The target was a bacterial DUF2750 domain-containing protein: MLTLTRIQIEKLTKAEGRRRYEYSVKKIVDWEVAWGLYDDGWIMGADDNENPIFPLWPARQLAELCAIGDWKNCLTKEIDLDYLMDDLLPNLIDDEINLGIFGVLDRTDTPVVKPADFLRDLTAECDRY

The starting nanobody, numbered sequentially along its chain, was: QVQLVESGGGLVQAGGSLRLSCAASGFISGIYRRHWYRQAPGKEREWVAAISLSGGAIHYADSVKGRFTISRDNAKNTVYLQMNSLKPEDTAVYYCNVVGLKDKDNSYDYWGQGTQVTVSS

Predicted complex (target, then binder):
């Protein structure tokens, strides 16, 4: 399980969305796990047009920072890489649901990506090993 | 627990229109689709239409294509079925349904109680 120091969390949460995305792809593949929010099922966010967005993080600690407000009673739940690539992402592709990667409270630069594009990036990263 | 409540059914003459609504009470999580089904007396329940959570994937049974339109309002947690050019053969109890995945190991399948649609000649 990826474990971050307080200093690492501060630096990562201040990084631009593009760098948080690149970091996330690398760490999810390296550790073979990602993190979502859960309350009797996966928790969805929404974009400005009220389209559903699946929120995803590379580390539990980063997801926990967002479990406040309406999400304060959510659990952080691990998503193993095989399930993510073989099951979850195909379902998101079929339903045309985008992902929000490494969201940070009070930031407007959360990377929102199509699930097919995210699956392609994960696959490319896996091929480097 | 999620409850689904259909409304908008009634008696209408052939060629007329009705709009059905399906409001969900309670929180629905996970990845899911909303469906309409119908069941005429003495017949098996038949699928009518489906809409994905995003609204991007929409499908219809051949018997209703071009006449029925499914839509959703996420703010109201409500799905609609606009039924135009109604025929006596559309007479049935219409049910809404939510089918989805909570997570890797868990799924759900919720049904409403139905609303009667009667199309007179």

All structures and binding effects described here were computed, not measured.

The first variant changed glycine 56 to lysine and alanine 57 to valine in CDR2, where the original residues only grazed target Glu96 and Asp94, respectively. With these replacements, predicted binding came out far stronger, and the variant became the current lead. Lys56 rested against target Glu96, and Val57 against Asp95 and Glu96. The larger side chains probably covered this acidic patch better, with lysine adding a complementary charge.

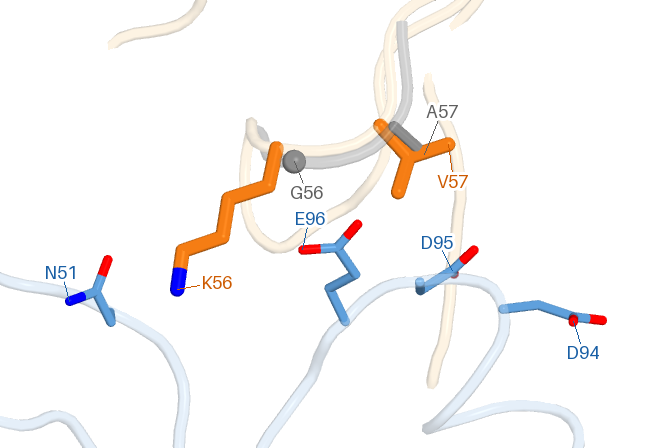
Glycine 56 to lysine and alanine 57 to valine (old side chains gray, new orange), beside target Asp94, Asp95 and Glu96 (blue). Only one of the repeated predictions is pictured each time, with dashes for its possible hydrogen bonds; the description keeps to bonds found in a majority of the models.

Next, valine 57 to glycine was paired with lysine 104 to arginine in CDR3, where the lysine formed a salt bridge to target Asp80 and lay against Tyr83. Scoring the pair suggested poorer binding, so it was dropped. Arg104 preserved the lysine's contacts, whereas Gly57 lost hold of target Asp95 and Glu96, making the missing valine the likelier cause.

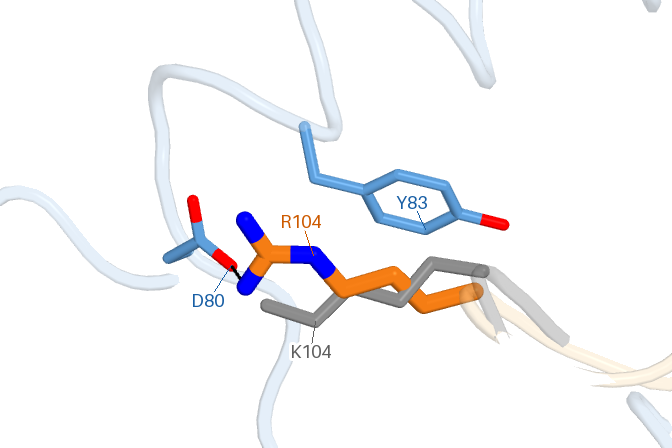
Lysine 104 to arginine, beside target Asp80 and Tyr83.

Serine 29 to phenylalanine in CDR1 came with leucine 53 to threonine in CDR2. The serine had hydrogen-bonded to the target's Asp40 backbone, and the leucine had nestled against Met44, Pro52 and Ile97. Introducing both brought a large decline in predicted binding. Phe29 met target Asp39, Gly41 and Ile43, but Thr53 only skimmed the surface, and binder Lys102 and Lys104 lost backbone hydrogen bonds. Threonine was plausibly too small and polar for the hydrophobic patch, though either replacement could have contributed.

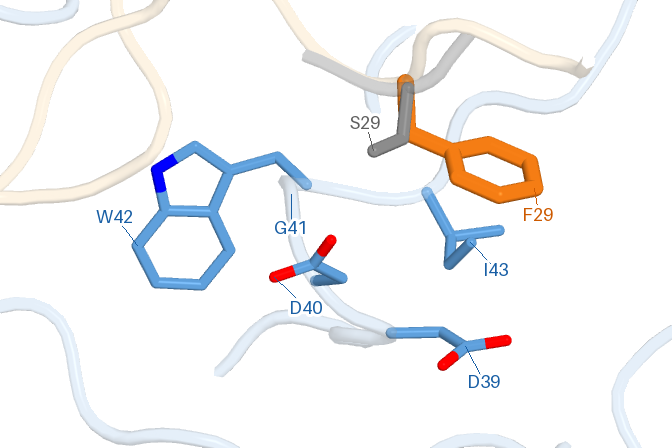
Serine 29 to phenylalanine, beside target Asp39 through Ile43.

Arginine 33 to threonine in CDR1 and serine 54 to threonine in CDR2 altered two partners of target Asp95, which held its side chain by a salt bridge and its backbone by a hydrogen bond, respectively. With both threonines, modelled binding came out far weaker than for the current lead. No reliable pose emerged, although threonine could not have supplied arginine's charge.

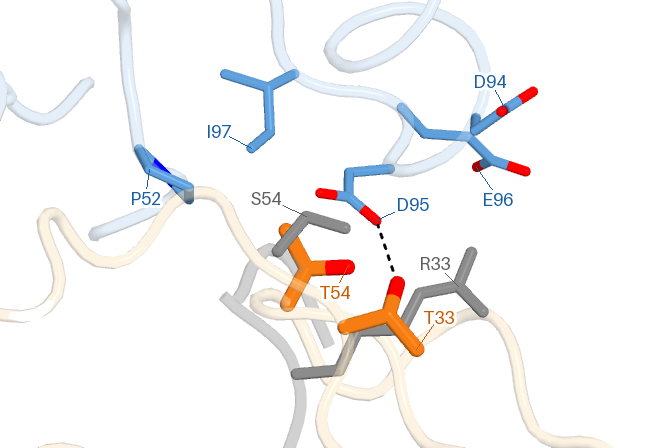
Arginine 33 and serine 54 to threonine, near target Pro52 and Asp95.

Serine 29 to glycine removed the hydroxyl that bonded to target Asp40, while tyrosine 108 to methionine changed a CDR3 residue without lasting target contact. Scoring this variant suggested better binding, and it became the current lead. Gly29 merely brushed target Asp40, Gly41 and Trp42, and Met108 made no consistent contact, so the contacts did not explain the gain.

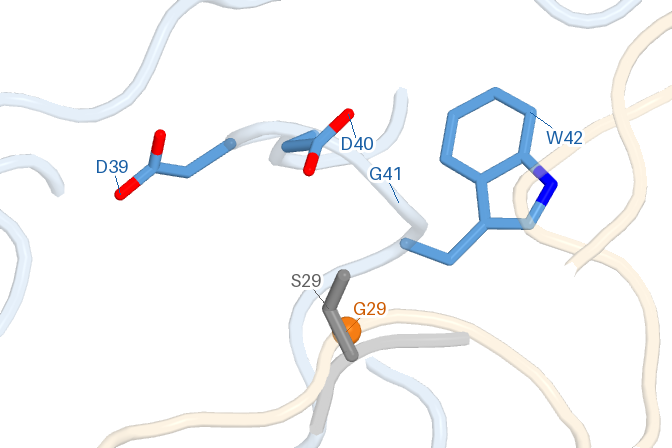
Serine 29 to glycine, beside target Asp39 through Trp42.

Lysine 56 to methionine and valine 57 to arginine replaced the CDR2 pair covering target Asp95 and Glu96. Introducing them produced a steep fall in predicted binding, with no dependable model of the complex. Losing the lysine's charge, or putting a long arginine in place of compact valine, may have spoiled the fit.

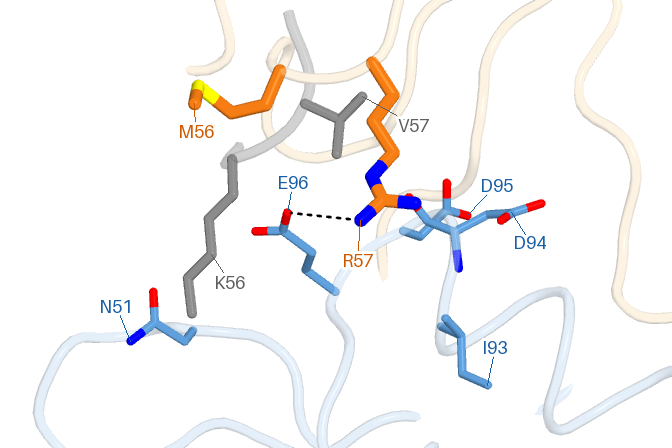
Lysine 56 to methionine and valine 57 to arginine, near target Asp95 and Glu96.

Glycine 30 to phenylalanine in CDR1 accompanied serine 54 to arginine. The glycine had shared a backbone hydrogen bond with target Trp42, and the serine had sat against Pro52. With these replacements, computed binding came out far weaker. The nanobody could not be placed with confidence, perhaps because one or both sites lacked room for a large side chain.

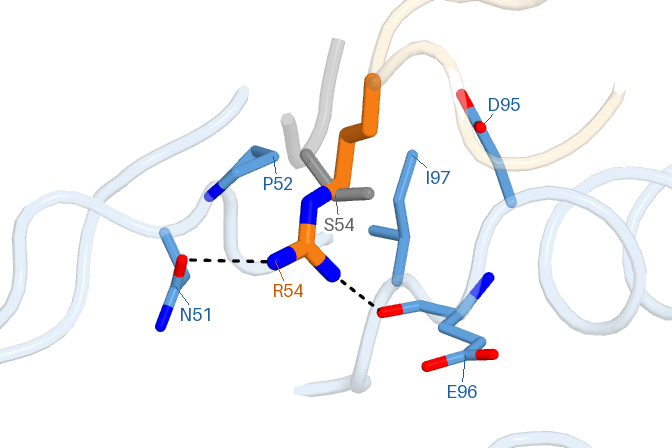
Serine 54 to arginine, near target Pro52, Asp95 and Ile97.

Serine 54 to aspartate was combined with aspartate 103 to proline in CDR3, where the original aspartate hydrogen-bonded to target Tyr38 and leaned on Trp42. Scoring the combination suggested much poorer binding and left the pose uncertain. Binder Asp54 might have been repelled near target Asp95, while proline would have removed a polar side chain and constrained CDR3.

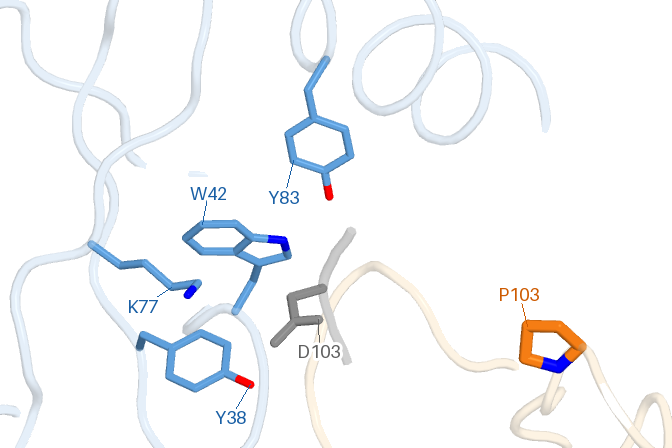
Aspartate 103 to proline, overlaid on the current lead's pose beside target Tyr38, Trp42 and Lys77.

Serine 52 to asparagine changed a CDR2 residue resting on target Asp95, and asparagine 106 to methionine a CDR3 residue just reaching Tyr38. Introducing them gave a large drop in predicted binding. Yet Asn52 gained a hydrogen bond to the target's Asp95 backbone and Met106 remained peripheral, so the contacts offered no explanation.

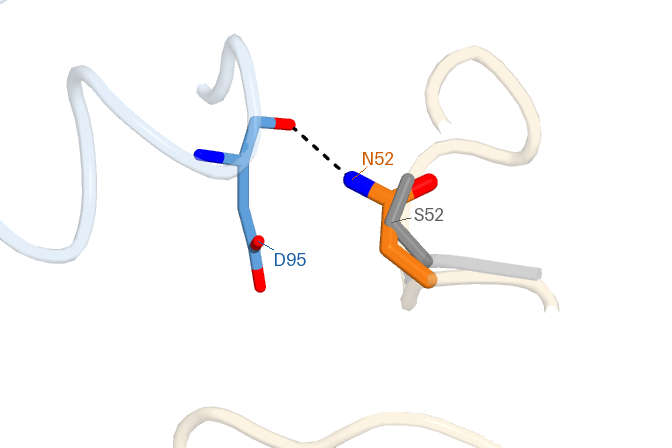
Serine 52 to asparagine, beside target Asp95.

Phenylalanine 27 to leucine in CDR1 came with aspartate 103 to glutamate. The phenylalanine had touched target Ile43, and the aspartate Tyr38 and Trp42. With both, predicted binding came out about equal to that of the current lead, which was retained. Glu103 kept those contacts and added a salt bridge to target Lys77, but Leu27 disengaged and binder Lys104 lost its bridge to target Asp80. Gains and losses may have cancelled.

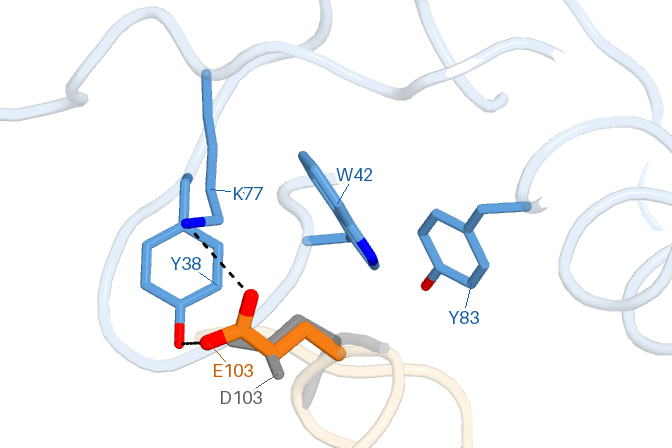
Aspartate 103 to glutamate, beside target Tyr38, Trp42 and Lys77.

Tyrosine 32 to alanine in CDR1 was paired with lysine 102 to isoleucine in CDR3. The tyrosine had scarcely met target Asp95, whereas the lysine made a salt bridge to Asp40 and a backbone hydrogen bond with Trp42. Scoring the pair suggested far poorer binding, without a trustworthy pose. The lost charge was a plausible cause, although the tyrosine might also have supported its own loop.

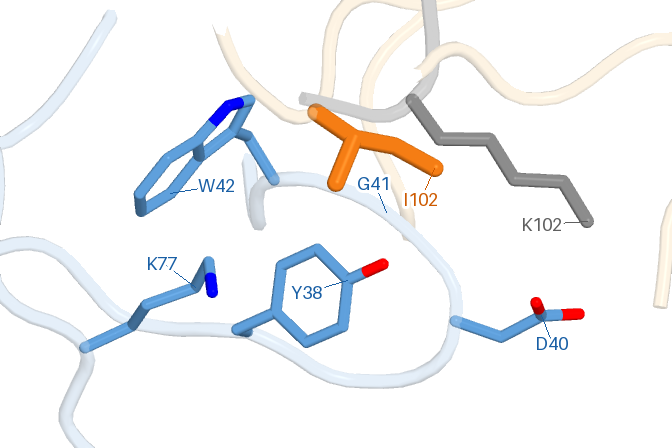
Lysine 102 to isoleucine, near target Asp40, Gly41 and Trp42.

Another variant combined glycine 29 to histidine, leucine 53 to isoleucine and, in CDR3, leucine 101 to lysine. Gly29 had lightly touched the target's Asp40 loop, Leu53 had covered the hydrophobic patch, and Leu101 had grazed target Asn91. Introducing all three improved predicted binding, making this the current lead. His29 lay against target Asp39, Gly41 and Ile43, while binder Phe27 lost its Ile43 contact. Ile53 kept the leucine's partners, and Lys101 formed a salt bridge to target Asp87. The added charge pair and broader packing probably helped, but no replacement was tested alone.

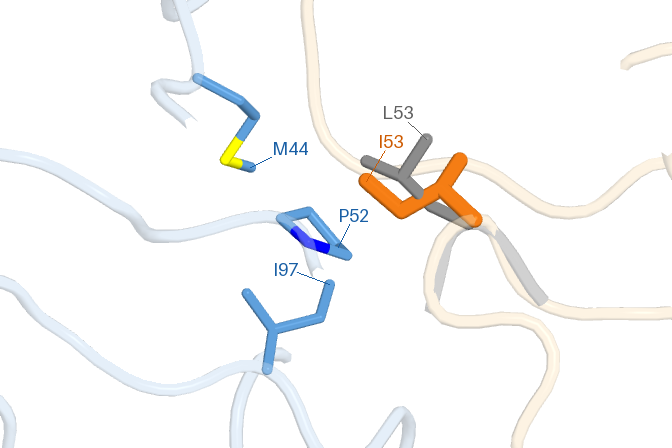
Leucine 53 to isoleucine, beside target Met44, Pro52 and Ile97.

Histidine 29 to tyrosine, isoleucine 31 to threonine and serine 52 to asparagine followed. Besides the histidine's contacts, these involved CDR1's Ile31 on target Met44 and Leu92, and Ser52 on target Asp95. With all three, modelled binding came out far weaker. Tyr29 shifted to target Trp42, Thr31 made no stable contact, and Asn52 again bonded to the target's Asp95 backbone. Lost hydrophobic packing probably mattered, though Asn52 had also appeared in an earlier large decline.

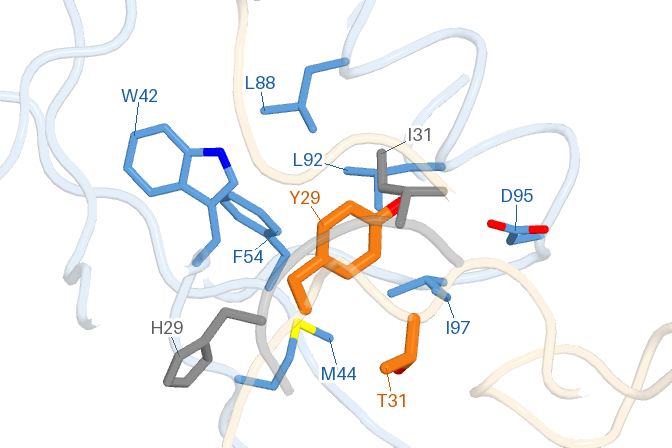
Histidine 29 to tyrosine and isoleucine 31 to threonine near target Trp42, Met44 and Leu92, with the old binder overlaid on the new pose.

Tyrosine 32 to arginine and serine 54 to phenylalanine replaced a glancing contact with target Asp95 and a hydrogen bond to its backbone. Scoring them suggested much poorer binding, and no convincing pose was found. Every variant replacing Ser54 had fared similarly, hinting that both its small size and its hydroxyl mattered, although it never changed alone.

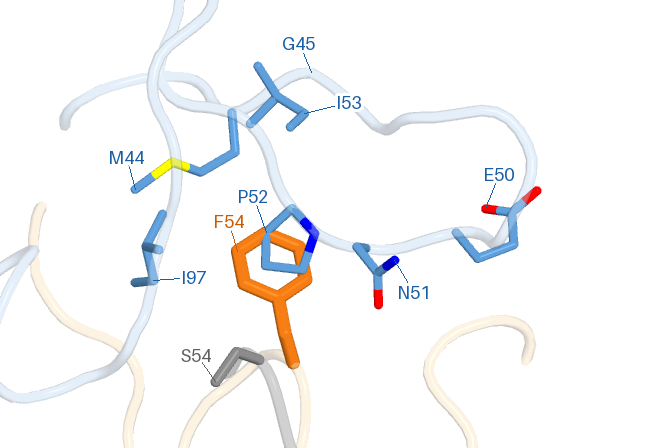
Serine 54 to phenylalanine, overlaid on the current lead's pose near target Met44, Pro52 and Ile97.

Valine 57 to arginine, aspartate 103 to asparagine and lysine 104 to leucine changed residues whose target partners included Glu96, Tyr38 and Asp80, respectively. Introducing them caused a large decline in predicted binding and left the complex poorly defined. Leucine could not have kept the salt bridge to target Asp80, but the other replacements may also have hurt.

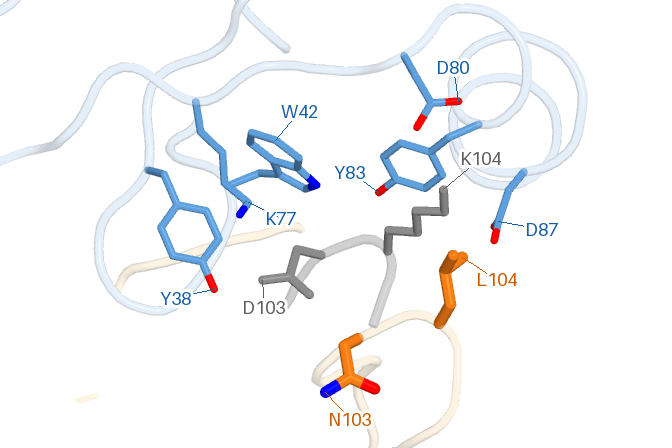
Aspartate 103 to asparagine and lysine 104 to leucine, overlaid on the current lead's pose near target Tyr38, Asp80 and Tyr83.

The best design, predicted to bind far better than the start, carried the new residues His29, Ile53, Lys56, Val57, Lys101 and Met108: QVQLVESGGGLVQAGGSLRLSCAASGFIHGIYRRHWYRQAPGKEREWVAAISISGKVIHYADSVKGRFTISRDNAKNTVYLQMNSLKPEDTAVYYCNVVGKKDKDNSMDYWGQGTQVTVSS

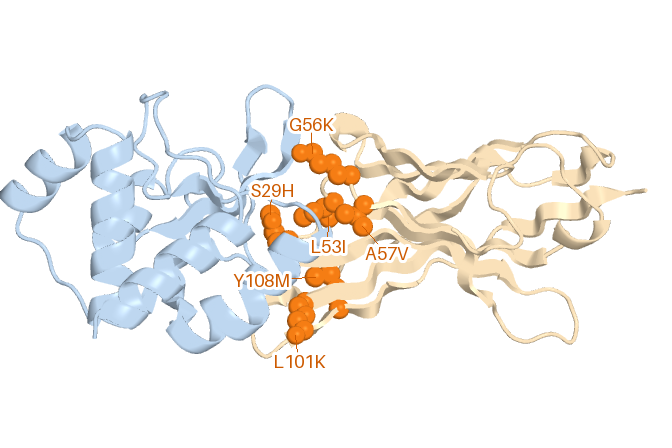
The final complex, with the target pale blue, the binder pale orange and side chains differing from the start as orange spheres.

The predictions favored a binder that combined hydrophobic packing with positive charge facing the target's acidic residues. Aliphatic side chains suited binder positions 31 and 53, against target Met44, Pro52, Leu92 and Ile97. Binder Arg33, Lys101, Lys102 and Lys104 paired with target Asp95, Asp87, Asp40 and Asp80, respectively, while Lys56 and Val57 covered target Glu96 and Asp95. An acidic residue suited binder position 103, beside target Tyr38 and Lys77, and position 29 accommodated glycine or histidine.

They also favored keeping binder Gly30, Ser52 and Ser54 small. With the caveat that replacements always came in groups, the things to avoid were bulk at those three sites, threonine at 31 or 53, glycine or arginine at 57, and removal of the salt-bridging positive charges.